# Nanobody substitutions at the interface with a bacterial HNH endonuclease

The target is a bacterial HNH endonuclease: MSNSWNIPLWLELEVRQRDKRCVYCGIEFTSSRISKKTAPSWEHIINDAKIITRENIALCCCSCNASKGQKELSVWLESKYCQEKNINKDTVSLIIKQALENK

The starting nanobody, numbered sequentially along its chain, is: EVQLLESGGGEVQPGGSLRLSCAASGFTLSDYHMSWYRQAPGKQREWVSVIDNSGSAHYAESVKGRFTISRDNAKNTLYLQMSSLRAEDTAVYYCVRIVPDEDDSSFTNIDYWGQGTLVTVKP

The predicted pose of the binder on its target:
């Protein structure tokens, strides 16, 4: 079937091809063998595990993932975490910019 | 010992066709997800196509409708039929073995790469 996150194999392969850097902070991903801080983690842009689409599934670093948690994207972008890391509508990856436009 | 041996690469004119083969040994092909990746000069490796262990095939958007992944379980061989080839398809093509998902795993694991076979689409 799919991995333990219910993400189909094809979607995993596509998203890993697309998201070479954290979609929020832009840090380049490396193998978890090299560093867990720069390893990718799965991100549901809209925090609903049932929305498994190329528009909602992305990769982010563990720090951004933990900071965002279950918050709505527009609310989280106003957080002190995002301000300190220069994460905003202008600096995020294209898939995140597109998600902001569709709200 | 696990081995993946690609063949079938070569030079071809735009619009032409090639069939790549990957002879697998040391394991049963249908127990794994099998995939093709490619690397063009100066670029990172990119995913091309996958056939999962149940036989379901999927493709990167750039090759949909032009490439067909298949396997022959009796010969333990993976194939990539490439048609309507373009200059942008020029790359070294790799046969890849992907371990099926384990409980508690966030990501699938590529555990073996073939040596690669060069496909050149002439301008």

All structures and binding effects described here are computed predictions, and none has been measured.

## The CDR3 loop and neighbouring positions

The first mutant combines D104N and T108H in the binder's CDR3. D104 has no steady contact, while T108 lies against target L9 and E12 and hydrogen-bonds to E12. Predicted affinity rises, and this becomes the running best. N104 stays free, but H108 keeps the threonine's contacts and adds target N3 and a backbone hydrogen bond with R16, which may explain the gain.

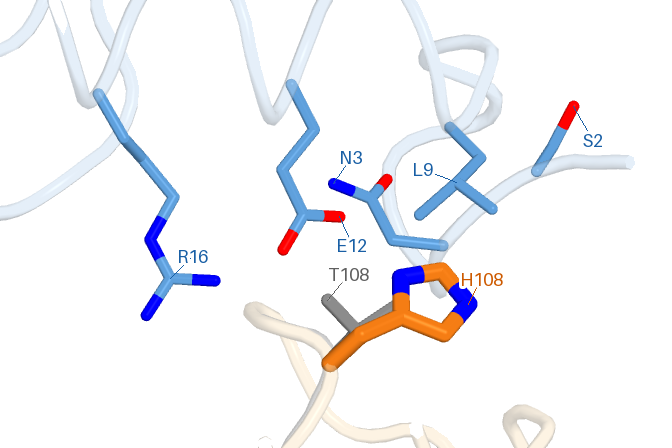
T108H is shown near target N3, L9, E12 and R16, with the old side chain gray, the new one orange and target residues blue. Dashes in these pictures mark polar contacts in a single prediction; a bond that most other predictions lack is treated as absent in the text.

D52R, D101A and F107H replace an aspartate touching target M1, an unengaged aspartate, and a phenylalanine nestled among target E12, R16, P40, W42 and L59. Predicted binding is far weaker. No reliable pose emerges, so the cause is uncertain, though a polar ring may suit that largely hydrophobic pocket poorly.

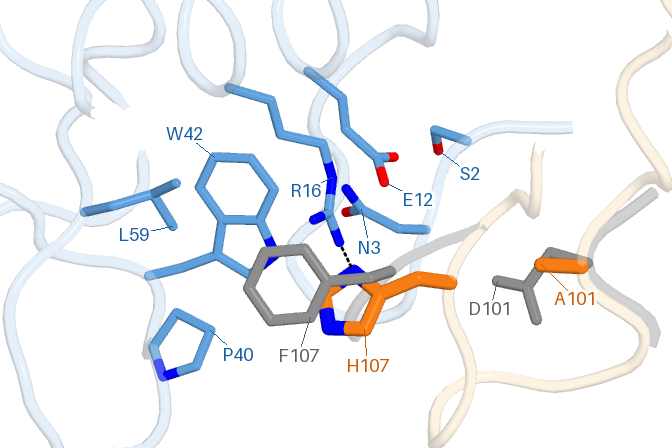
F107H and D101A are shown with target E12, R16, P40, W42 and L59.

I98T and N109E alter an isoleucine resting on target L13 and an asparagine without a steady partner. The mutant comes out ahead in the prediction and is carried forward. T98 touches target L9, and E109 makes no lasting contact. The benefit may be indirect, since binder D103 gains a salt bridge to target R33 and binder F107 reaches target S41.

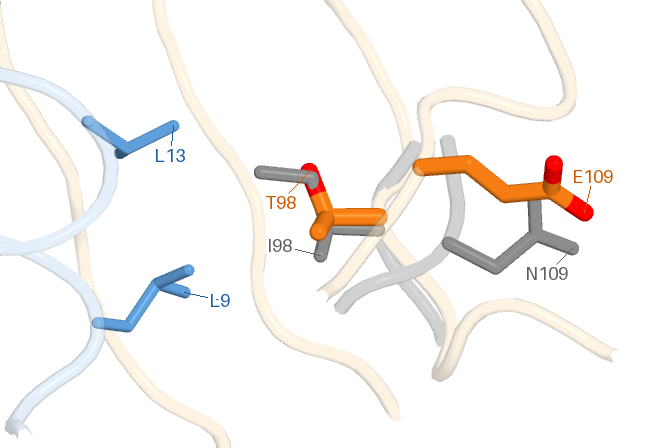
I98T and N109E appear with target L9 and L13.

H58N changes a CDR2 contact with target W10, and S106N changes a residue that touches target W5 and has a backbone hydrogen bond with W42. Predicted affinity is about unchanged, and neither is kept. Both asparagines reproduce the old contacts, which probably explains the tie.

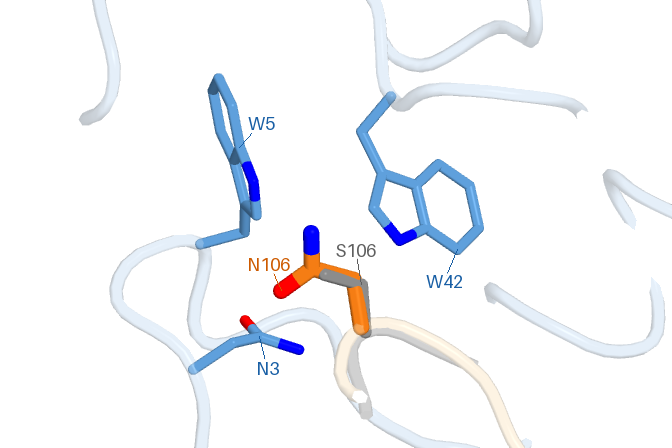
S106N is shown beside target N3, W5 and W42.

S35V, in CDR1, and T98F replace residues that graze target L13 and lean on target L9, respectively. The mutant is level by the score and is set aside. V35 packs against L13 and F98 against L9, but losing the bonds from binder D103 to target R33 and binder H108 to target R16 may offset the added hydrophobic contact.

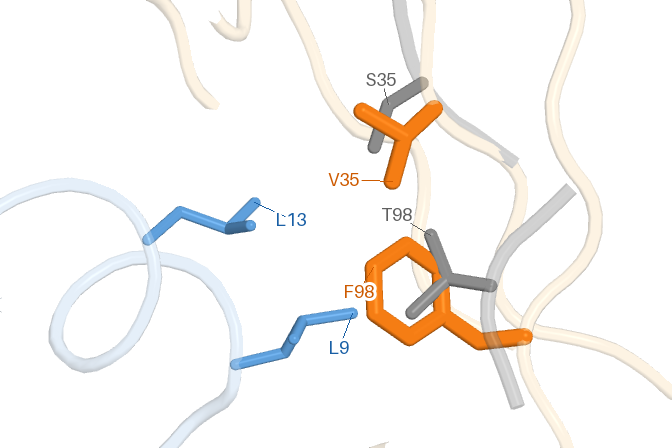
T98F and S35V appear with target L9 and L13.

N104V and S105L place hydrophobic side chains where the loop only brushes target S32, P40 and S4. This mutant is expected to be a weaker binder. V104 grazes S32 and L105 gains backbone hydrogen bonding with S4, but binder F107 loses target S41, suggesting a less favorable seating of the loop.

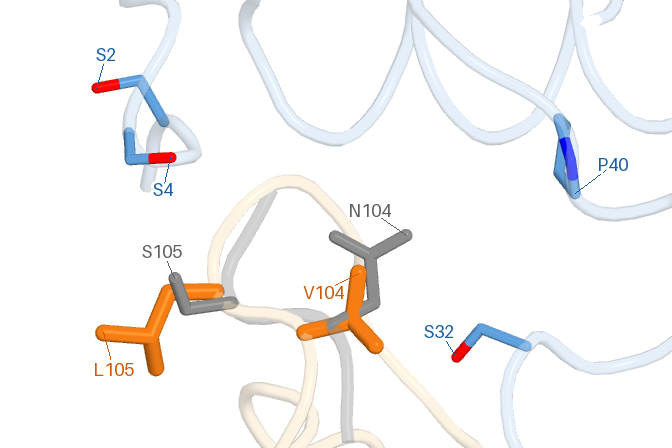
S105L and N104V are drawn with target S4, S32 and P40.

H58N, T98I and H108S alter the contacts with target W10, with L9, and with L9, E12 and R16, respectively. Predicted affinity falls. N58 still meets W10, and I98 moves to target L13. S108 keeps the hydrogen bonds but not the packing, so its small size may be responsible, although binder D103 also loses its salt bridge and binder F107 its contact with E12.

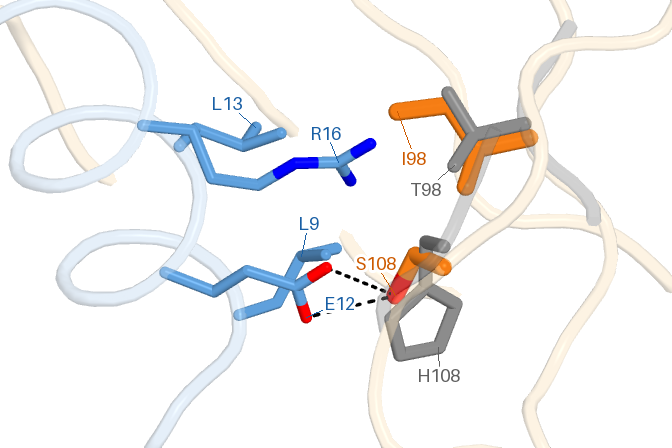
H108S and T98I are shown with target L9, E12, L13 and R16.

D103L, N104L and H108L replace the salt-bridge partner of target R33, a light contact with target S32 and P40, and the histidine bonded to target E12 and R16. The result is far inferior by the score. The complex cannot be modelled with confidence; stripping polar groups that face charged target residues is one plausible cause.

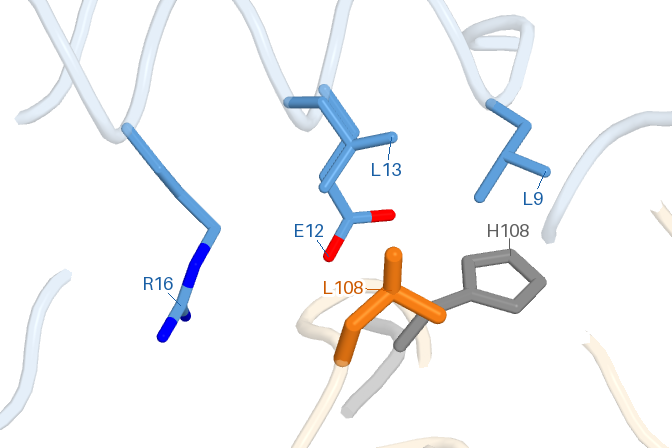
H108L appears with target L9, E12, L13 and R16.

T98I, S105P and S106N change residues that respectively touch target L9, skim S4, and contact W5 and W42. Predicted binding is stronger, making this the running best. I98 spans target L9 and L13, and N106 adds a hydrogen bond to S4. P105 has no steady contact but may stiffen the loop. The contribution of each substitution is unresolved.

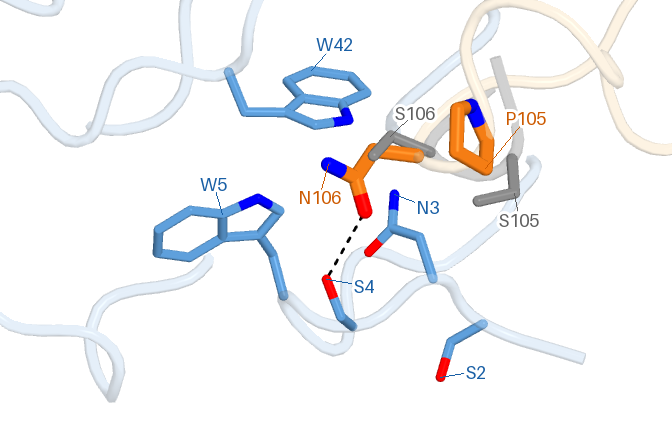
S106N and S105P are drawn with target S4, W5 and W42.

## The pocket at target W42 and its surroundings

D103G, F107Y and H108Y alter the binder's hold on target S32 and R33, the W42 pocket, and L9, E12 and R16, respectively. Predicted affinity falls sharply. G103 loses its contacts, and Y108 loses the bond to R16. Y107 hydrogen-bonds to the target backbone but gives up packing with R16, P40, S41 and L59, suggesting that the pocket accommodates a hydroxyl poorly.

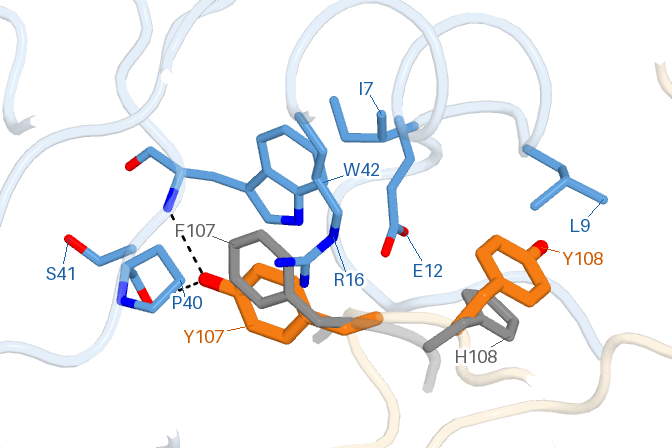
F107Y and H108Y are shown with target L9, E12, R16, P40 and W42.

V50M and N104Y replace a CDR2 valine lying on target W10 and L13 and an asparagine now bonded to the backbone of target P40. The mutant comes out behind in the prediction. M50 meets target L9, while Y104 bonds to target T30 and covers S31, S32, A39 and P40. The pose shifts, perhaps because of the added bulk, and binder framework residue W47 trades target L13, E14 and Q17 for W10.

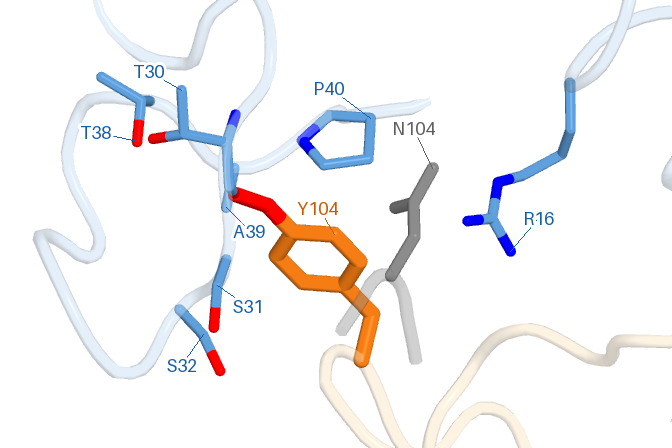
N104Y appears near target T30, S31, S32, A39 and P40, with the old binder laid onto the new pose.

H33V, F107S and H108L remove binder rings that contact target L9, the W42 pocket, and L9, E12 and R16, respectively. This is expected to be a much weaker binder. With no dependable pose, contacts cannot explain the result, though serine would presumably leave the pocket largely empty.

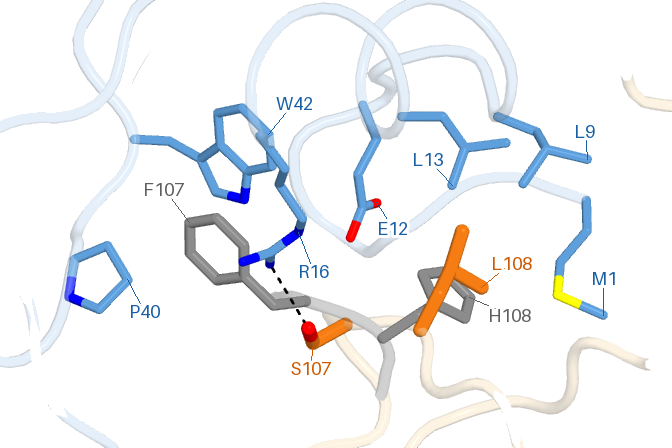
H108L and F107S are drawn with target L9, E12, R16, P40 and W42.

F107G and H108R change the residue filling the W42 pocket and its neighbour on target L9 and E12. The mutant comes out far behind in the prediction. The pose shifts, and G107 only grazes the pocket. R108 forms a salt bridge with E12 and bonds to the backbone of target I7, apparently too little to replace the lost packing.

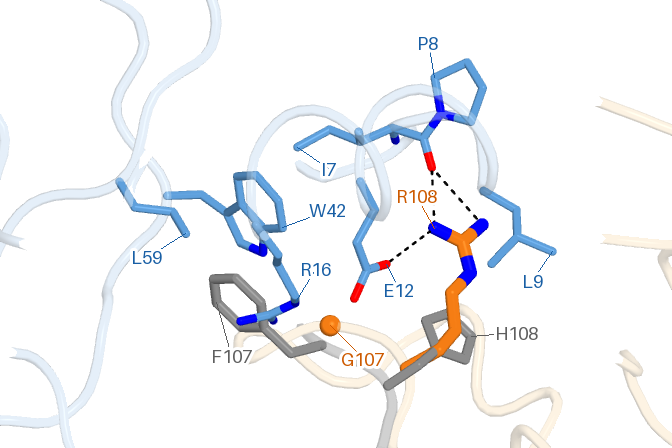
H108R and F107G are shown with target I7, L9, E12, R16 and W42.

D101E lengthens a residue that skims target S32, and F107L replaces the ring in the W42 pocket. Predicted binding is weaker. E101 forms a salt bridge with target R16, while binder D103 loses its own with target R33. L107 retains much of the pocket but misses target S41 and L59, suggesting that leucine fills it incompletely.

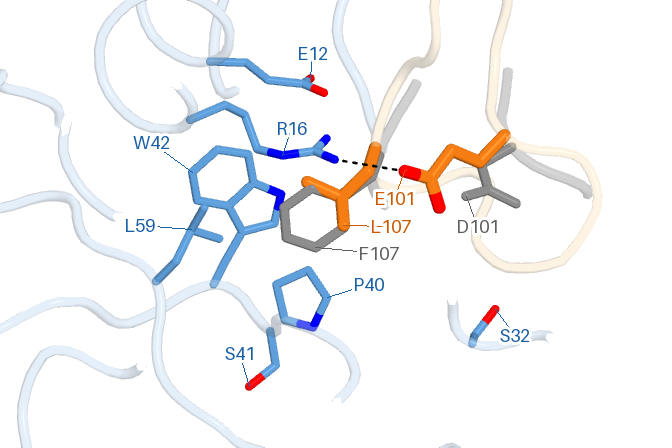
F107L and D101E appear with target R16, S32, S41, W42 and L59.

## Polar contacts around target R33, P40 and W42

A57I changes a CDR2 residue with no steady contact, and E109K reverses a charge that pairs with target R33 in the running best. Predicted affinity holds about steady, and neither is adopted. Neither new residue engages the target, so this salt bridge appears dispensable.

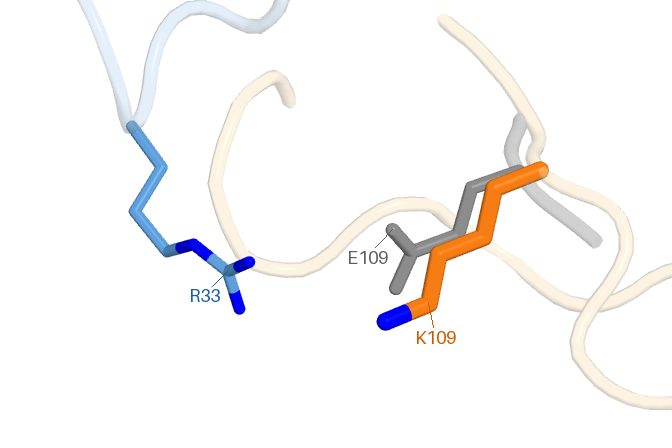
E109K is shown with target R33.

N106D and F107Y alter the asparagine contacting target S4, W5 and W42 and the phenylalanine in the adjoining pocket. The mutant is far inferior by the score. D106 adds hydrogen bonds to target N3 and W5. Y107 bonds to the backbone of target P40, S41 and W42 but packs only against W42, and binder N104 and E109 lose their partners. Extra hydrogen bonds again seem a poor exchange for pocket packing.

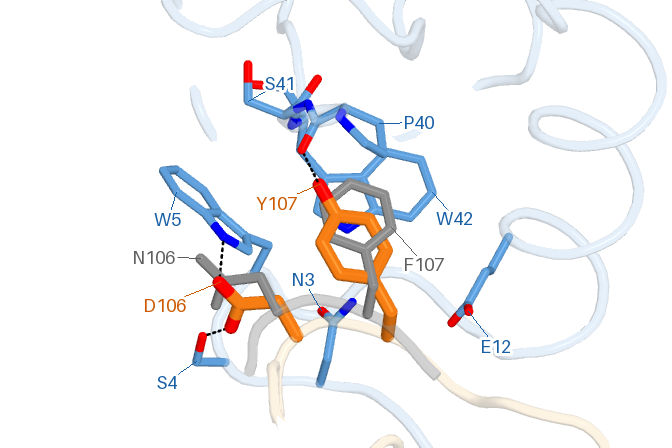
F107Y and N106D are drawn with target N3, S4, W5, P40, S41 and W42.

N104D, N106S and E109K replace residues bonded to target P40, to S4 and W42, and to R33, respectively. Predicted binding is about the same, and the running best stands. D104 only brushes target S32 and P40, S106 has backbone hydrogen bonds with target N3 and W42, and K109 sits near the like-charged R33. The lost polar contacts therefore seem to contribute little.

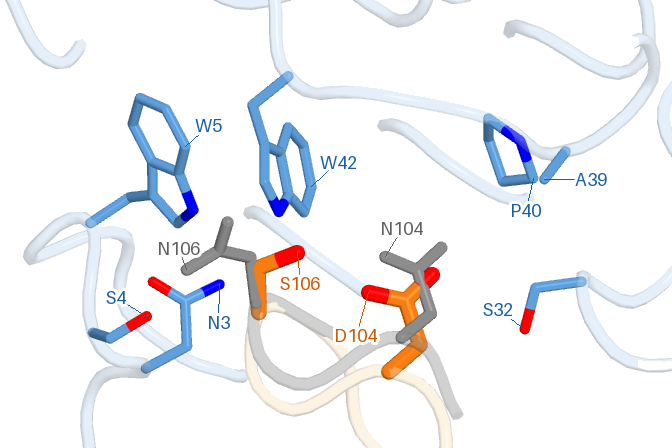
N106S and N104D appear with target N3, S4, S32, P40 and W42.

## The interface as a whole

The overall best design carries D104N, S105P, S106N, T108H and N109E, with position 98 back at isoleucine. It is expected to be a much stronger binder than the starting nanobody, and its interface is modelled with confidence.

Its sequence is: EVQLLESGGGEVQPGGSLRLSCAASGFTLSDYHMSWYRQAPGKQREWVSVIDNSGSAHYAESVKGRFTISRDNAKNTLYLQMSSLRAEDTAVYYCVRIVPDEDNPNFHEIDYWGQGTLVTVKP

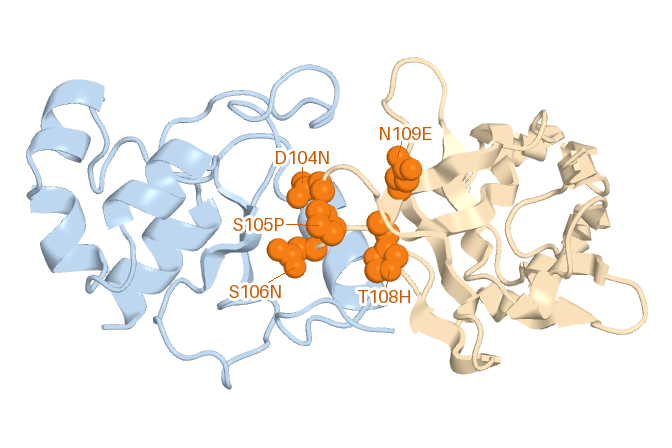
The final complex is shown with the target pale blue, the binder pale orange and side chains that differ from the start as orange spheres.

The predictions favor phenylalanine at binder position 107, filling the pocket formed by target E12, R16, P40, S41, W42 and L59. Every mutant that replaces it falls behind, although each also carries other substitutions. At binder position 108 they favor histidine, which combines packing on target L9 and E12 with hydrogen bonds to E12 and R16. Binder H33, W47, V50, H58 and I98 supply aromatic and aliphatic cover for target L9, W10 and L13.

An aspartate at binder position 103 facing target R33 and a proline at 105 accompany the best prediction, whereas 104, 106 and 109 tolerate more than one polar side chain. The predictions argue against a smaller or more polar residue at 107, hydrophobic replacements at 104, and giving up packing at 107 or 108, even when hydrogen bonds or salt bridges are gained in return.